# Tuning a nanobody against a HigA antidote, swap by swap

The target is an addiction module HigA family antidote from Betaproteobacteria.

Target sequence: MGMHNPPHPGQLIQHEVIVPLGLSLEQAADKFQVDVQYLGAVLAGQVELSTELAKGLEDAGVSTARAWLAMQSAFDRSRAV

Starting nanobody, numbered sequentially rather than by an antibody scheme: EVQLQESGGGLVQAGGSLRLSCAASGRTDGITTMGWFRQAPGKEREFVAEITWKKGRTYYADSVKGRFTISRDNAKNTVYLQMNSLKPEDTAVYYCAARTPDSLFGRYWGQGTQVTVSS

A model of the two together, with the target as the first chain:
Amino acid sequence: MGMHNPPHPGQLIQHEVIVPLGLSLEQAADKFQVDVQYLGAVLAGQVELSTELAKGLEDAGVSTARAWLAMQSAFDRSRAV
Amino acid sequence: EVQLQESGGGLVQAGGSLRLSCAASGRTDGITTMGWFRQAPGKEREFVAEITWKKGRTYYADSVKGRFTISRDNAKNTVYLQMNSLKPEDTAVYYCAARTPDSLFGRYWGQGTQVTVSS
């Protein structure tokens, strides 16, 4: 039975939201109303998706904050020892 | 399922204006955004403009900012794209697009409407 290793939510944001819109990091940070350096760290998989970013995604019409936070929780569970 | 119908395309001289419309029908109760993409011959489809359905926040590609305005009519489930100061490089098929929560990463698409800007 194989173990699934879900991607960091930042990968989903990068490939499914930002790339299709052709946004720079700065434009995406403005769209999601978050700090640009923080967003860059989330997209690189270096920090968790915060409640602030989840709400920014929801307000931008990209799923719900609950769904994004659930994806972060699934990622966190996959890393637990 | 969401169905999108574009209208308002046509031929216009550079410097002119056009207004596109897109009406949504079907299961529209979950629409979170509506917007416009365009595809010129031989090019990839690119983002043009988007409006969020609840709060009415707008987003534009840099190439159209200041010239195009997206708006909505809540009662008609319709989005509009007012295109001013048109340039030949705006020539493309313009597609209406909508997001719903059920399509986390996908969009529903219209059939497209041709916009041609002559010099």

Every structure and effect on binding below came from computer prediction, not from measurement.

## 1. Position 103

The first mutant, S to L at position 103, was classed as affinity-enhancing by the prediction and became the baseline. Neither serine nor leucine held a steady contact with the target from this spot in the binder's CDR3 loop, so the contacts did not explain the gain.

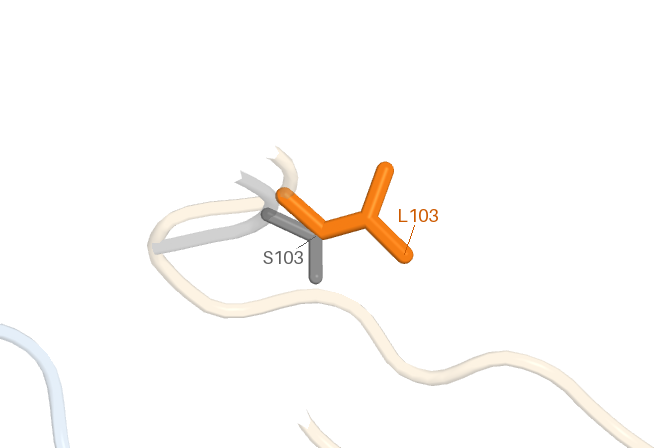
S to L at position 103, with the old side chain gray and the new one orange; target residues, blue in these close-ups, are too distant to appear here. Only one of the repeated predictions is pictured each time, with dashes for its possible hydrogen bonds; the text counts only contacts that most of the models share.

## 2. Positions 33, 101 and 107

Together, T to A at position 33, P to R at position 101 and R to F at position 107 were predicted to improve binding, and all three were carried forward.

In CDR1, the smaller A33 gave up threonine's packing against the target's G61 and only grazed A60. In CDR3, R101 reached the target's T64, where proline had made no lasting contact, while F107 lost arginine's faint touch on the target's L21. The binder's L104 also settled against the target's M71. The added CDR3 packing may have helped, but no single swap could take the credit.

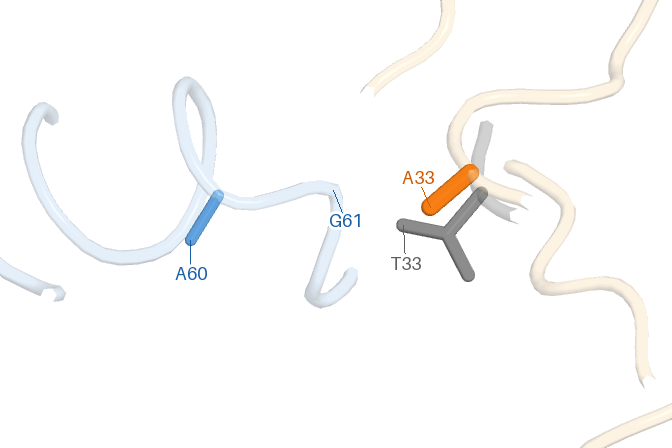
T to A at position 33, beside the target's A60 and G61.

## 3. Position 59

With Y to A at position 59, the computed affinity went down, and the baseline stayed. This CDR2 tyrosine had rested against the target's K31, a lysine whose long hydrocarbon stem offers a good packing surface. Alanine scarcely reached it, probably leaving that contact unreplaced.

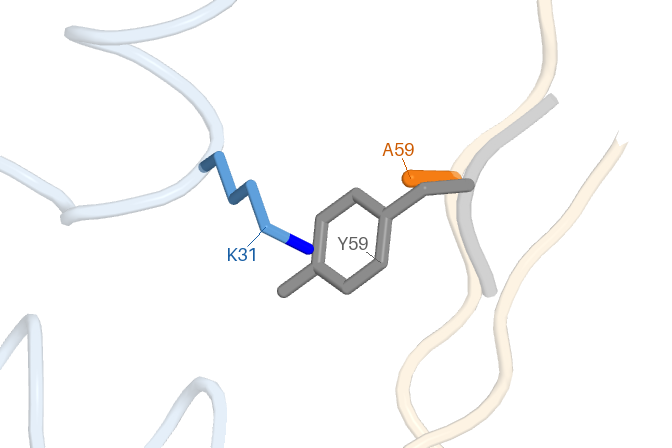
Y to A at position 59, beside the target's K31.

## 4. Position 32

Incorporating T to Y at position 32 was expected to reduce affinity sharply. In CDR1, T32 had packed against the target's G61 and hydrogen-bonded to its backbone, which a small hydroxyl-bearing side chain can approach closely. The mutant had no reliable docked structure, so the role of that bond remained uncertain.

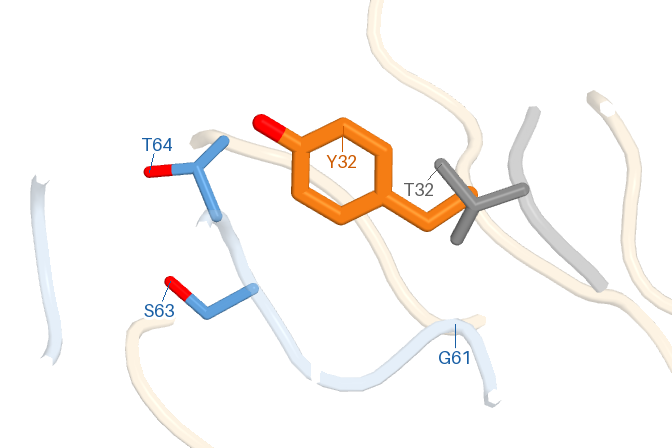
T to Y at position 32, with the target's G61, S63 and T64.

## 5. Positions 32, 59 and 101

This mutant combined T to Y at position 32, Y to F at position 59 and R to K at position 101. Modelled binding was essentially unaffected, and the baseline was retained.

Y32 lacked the backbone hydrogen bond but lay against the target's G61 and S63. F59 kept the packing on the target's K31, while K101 let go of T64. Tyrosine could evidently fit at position 32 in this company, though the contacts did not reveal why it had fared so badly alone.

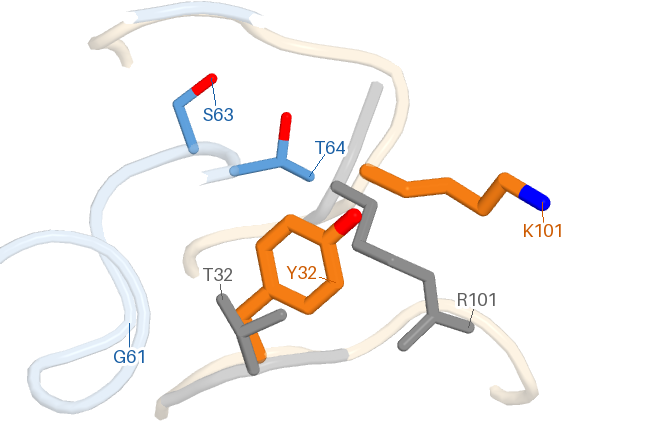
T to Y at position 32 and R to K at position 101, with the target's G61, S63 and T64.

## 6. Position 101

Against the baseline, R to S at position 101 was a predicted tie and was not adopted. The short serine lost arginine's contact with the target's T64 at no apparent cost, suggesting that this contact contributed little.

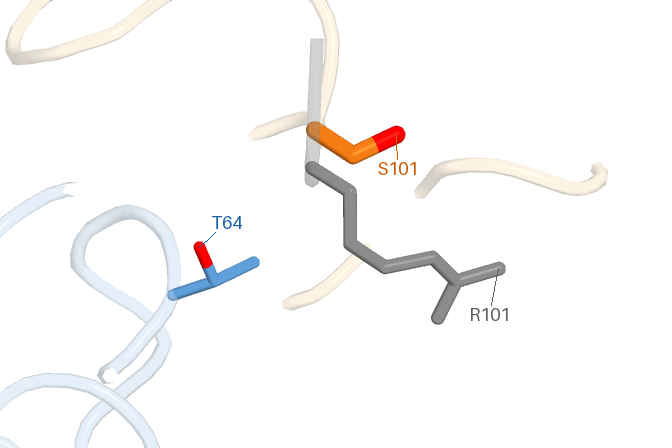
R to S at position 101, near the target's T64.

## 7. Positions 57, 103 and 105

The mutant with R to H at position 57, L to I at position 103 and F to R at position 105 was classed as likely affinity-reducing.

F105 had nestled against the target's L12, E16 and W68, a largely greasy patch suited to an aromatic ring. The charged R105 found no stable contact, and the binder shifted. I103 now packed against the target's E16, W68 and M71, whereas leucine had only brushed S63. In CDR2, H57 lost arginine's hydrogen bond and packing with the target's Q33.

The binder's R99 and R101 gained hydrogen bonds to the target's E16 and S63, but its framework D62 lost one to Q27, and its L104 left M71. The new arrangement apparently did not repay the losses.

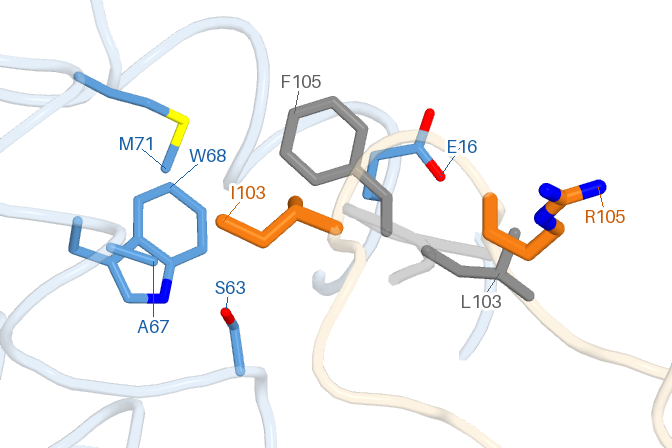
L to I at position 103 and F to R at position 105, with the old binder laid onto the new pose beside the target's E16, S63, A67, W68 and M71.

## 8. Positions 52, 101 and 104

Swapping T to L at position 52, R to T at position 101 and L to I at position 104 was predicted to impair binding severely.

L52 in CDR2 still met the target's A60, and I104 still met M71. T101 dropped the contact with the target's T64, and the binder's R57 stopped packing against Q33. These modest changes did not readily account for so large a fall.

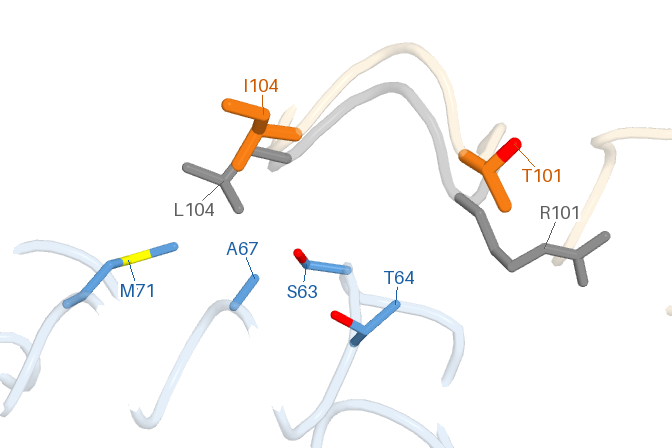
L to I at position 104 and R to T at position 101, with the target's S63, T64, A67 and M71.

## 9. Position 57

R to I at position 57 sent the predicted affinity down. Arginine had both packed against the target's Q33 and hydrogen-bonded to it, and isoleucine did neither. This polar part of the target seemed to prefer a long side chain with hydrogen-bond donors at its tip.

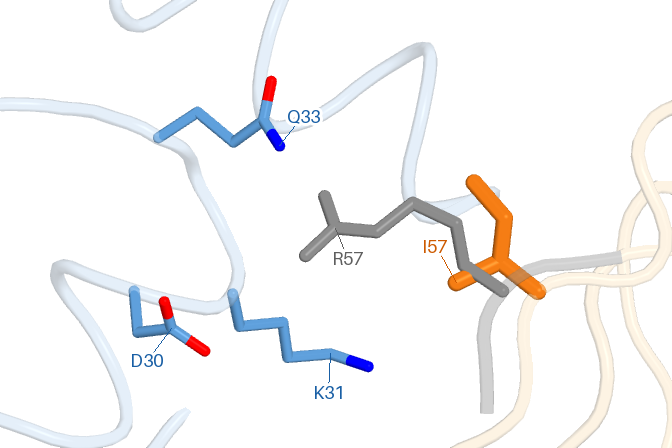
R to I at position 57, with the target's D30, K31 and Q33.

## 10. Position 59

Introducing Y to H at position 59 was expected to reduce affinity. Histidine kept the packing against the target's K31 and even added a hydrogen bond to it. The contacts did not explain the decline, but they showed that an extra hydrogen bond need not improve a design.

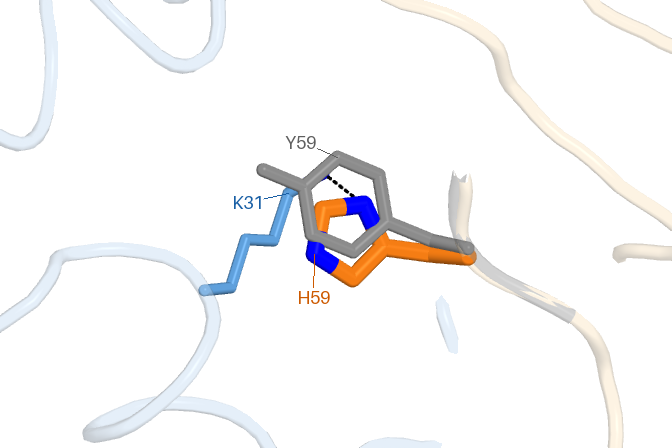
Y to H at position 59, beside the target's K31.

## 11. Positions 101, 103 and 105

Next came R to A at position 101, L to N at position 103 and F to P at position 105. Computed binding was greatly diminished.

A101 only skimmed the target's S63 and T64, and N103 had no persistent partner. P105 still touched the target's L12, E16 and W68. The binder's L104 gained packing on the target's S63, while its R57 lost packing on Q33. Proline offers less surface than phenylalanine and constrains the backbone, which may have hurt, but this mutant also undid the earlier gain at position 103.

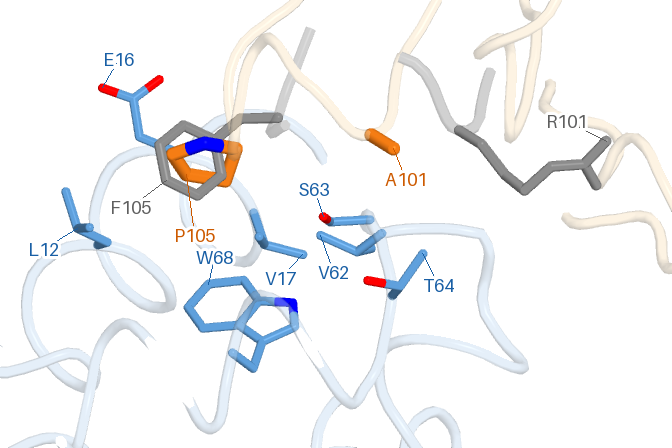
F to P at position 105 and R to A at position 101, with the target's L12, E16, V17, V62, S63, T64 and W68.

## 12. Position 59

Set against the baseline, Y to K at position 59 lost heavily on predicted binding. No trustworthy pose emerged. Replacing the tyrosine would have put a positive charge beside the target's K31, so repulsion was a plausible cause.

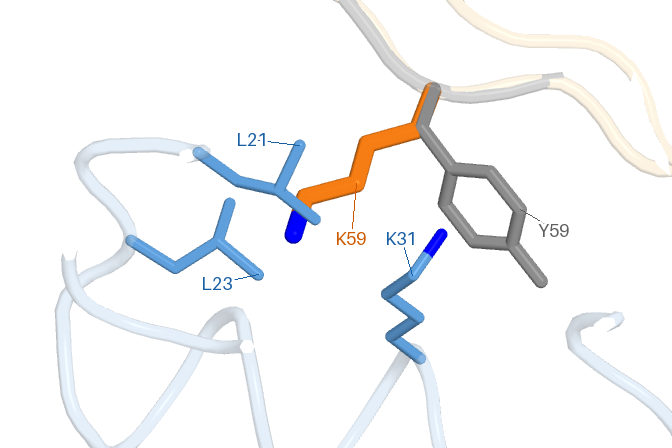
Y to K at position 59, laid onto the baseline's pose with the target's L21, L23 and K31.

## 13. Position 99

The prediction classed R to E at position 99 as strongly affinity-reducing. In CDR3, R99 had lain against the target's G61 and V62. Glutamate both shortened the side chain and reversed its charge, and without a dependable pose the two effects could not be separated.

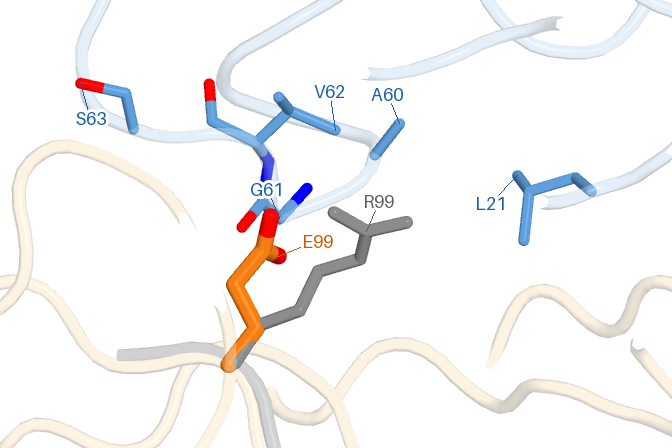
R to E at position 99, laid onto the baseline's pose with the target's L21, A60, G61, V62 and S63.

## 14. Position 55

K to N at position 55 probably made little difference to binding, according to the prediction, and was not kept. The binder's K55 in CDR2 had formed a salt bridge with the target's D59, which asparagine hardly touched. The binder's neighboring K54 took over that bridge, although this brought it near the like-charged K55 of the target. That handover may have cushioned the swap.

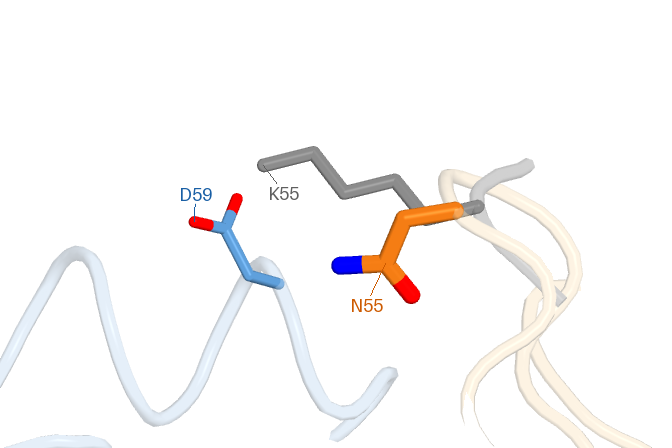
K to N at position 55, beside the target's D59.

## 15. Position 99

For R to N at position 99, the computed affinity fell steeply. Again, the binder could not be placed with confidence. Since asparagine is neutral, an added negative charge could not be the whole story at this position. Losing arginine's reach to the target's G61 and V62, or its positive charge, fitted both results better.

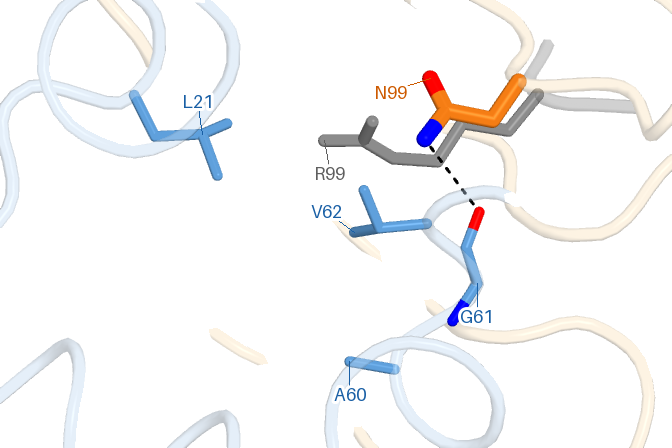
R to N at position 99, with the target's L21, A60, G61 and V62.

## 16. Positions 55, 99 and 101

Incorporating K to N at position 55, R to I at position 99 and R to T at position 101 was expected to cut affinity drastically.

The mutant removed the side chains that had met the target's D59, G61, V62 and T64, and it yielded no convincing complex. Earlier single swaps at positions 55 and 101 had been tolerated, making the loss of R99 the main suspect, though shedding three positive charges together could also have mattered.

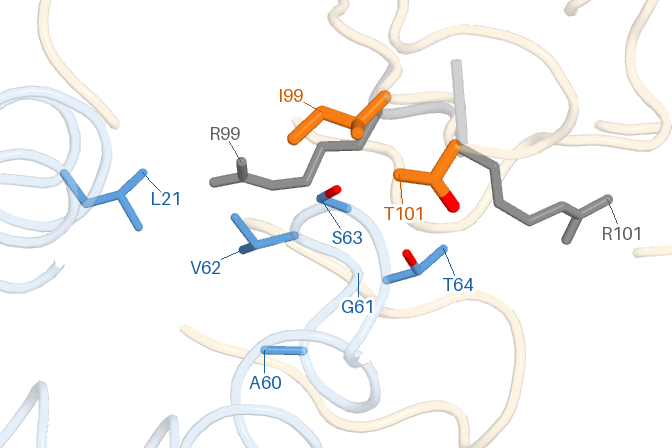
R to I at position 99 and R to T at position 101, laid onto the baseline's pose with the target's L21, A60, G61, V62, S63 and T64.

## 17. Position 59

Here the swap was Y to T at position 59. Modelled binding was enhanced, and this mutant became the baseline.

Where tyrosine had leaned on the target's K31, threonine hydrogen-bonded to it and packed against the target's L23. Its hydroxyl and methyl groups suited a spot with a charged neighbor and a greasy one. Histidine had also bonded to K31 yet fared worse, so the compact shape and the L23 contact were the likelier advantages.

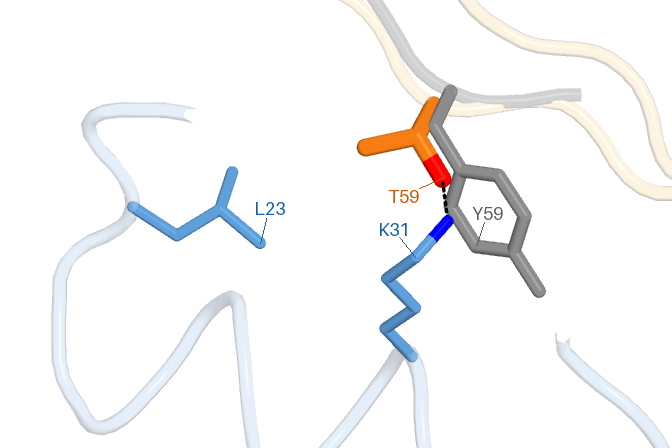
Y to T at position 59, with the target's L23 and K31.

## 18. Positions 59, 104 and 106

Against the new baseline, T to Y at position 59, L to F at position 104 and G to S at position 106 lost by a wide margin in predicted binding.

Y59 returned to packing on the target's K31, surrendering the hydrogen bond and the L23 contact. L104 had only lightly touched the target in this baseline, whereas F104 pressed against S63, A67, W68 and M71 and made a backbone hydrogen bond with S63. Position 106 had no steady contact either way.

Meanwhile, the binder's F105 lost the target's W68, perhaps displaced by the neighboring ring. The reversal at position 59 probably contributed too, so F104 could not be blamed alone.

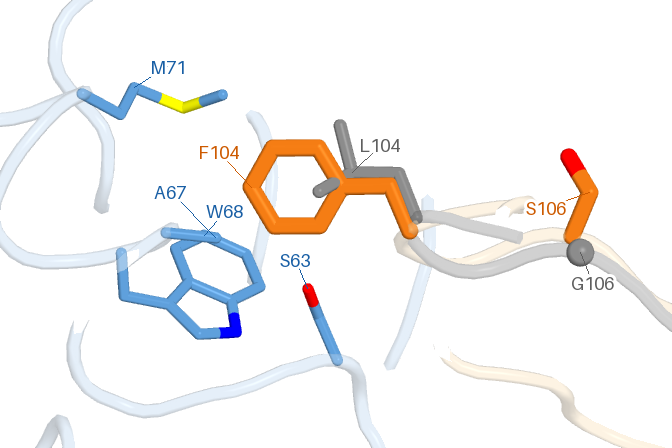
L to F at position 104 and G to S at position 106, with the target's S63, A67, W68 and M71.

## 19. Position 101

R to K at position 101 was classed as affinity-neutral by the prediction, leaving the baseline in place. Lysine kept the charge but lost the packing on the target's T64. As with serine, that contact appeared dispensable.

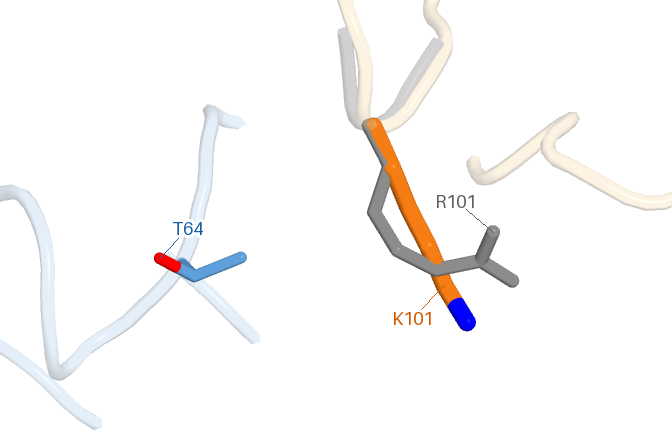
R to K at position 101, near the target's T64.

## The best design and what the target wants

Mutant 17 was the best overall, with a confidently modelled interface and far better predicted binding than the starting nanobody. It carried T to A at position 33, Y to T at position 59, P to R at position 101, S to L at position 103 and R to F at position 107.

Final sequence: EVQLQESGGGLVQAGGSLRLSCAASGRTDGITAMGWFRQAPGKEREFVAEITWKKGRTTYADSVKGRFTISRDNAKNTVYLQMNSLKPEDTAVYYCAARTRDLLFGFYWGQGTQVTVSS

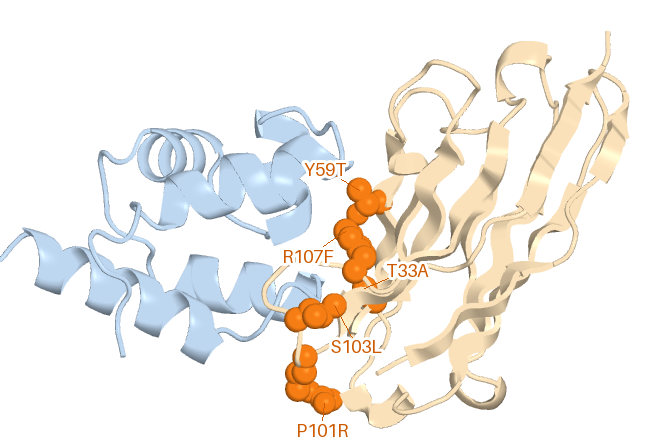
The final complex, with the target pale blue, the binder pale orange and the side chains that differ from the start as orange spheres.

In CDR3, the predictions favored arginine at position 99 against the target's G61 and V62, as every replacement did badly. They also favored keeping F105 on the target's L12, E16 and W68, although it was only changed alongside other residues. Leucine beat serine at position 103 without an evident contact, and position 101 tolerated serine or lysine.

In CDR2, they favored the long, polar R57 by the target's D30 and Q33, a small threonine at position 59 between L23 and K31, and a lysine within reach of the target's D59. In CDR1, threonine was the safer choice at position 32, bonding to the backbone of the target's G61. The final interface also included the binder's F47 on L21, T52 on A60, E50 in a salt bridge with K31 and D62 hydrogen-bonded to Q27, none of them tested alone.

The predictions argued against removing R99, putting a greasy residue at position 57, placing a positive charge at position 59, or gaining CDR3 contacts at the expense of F105's hold on W68.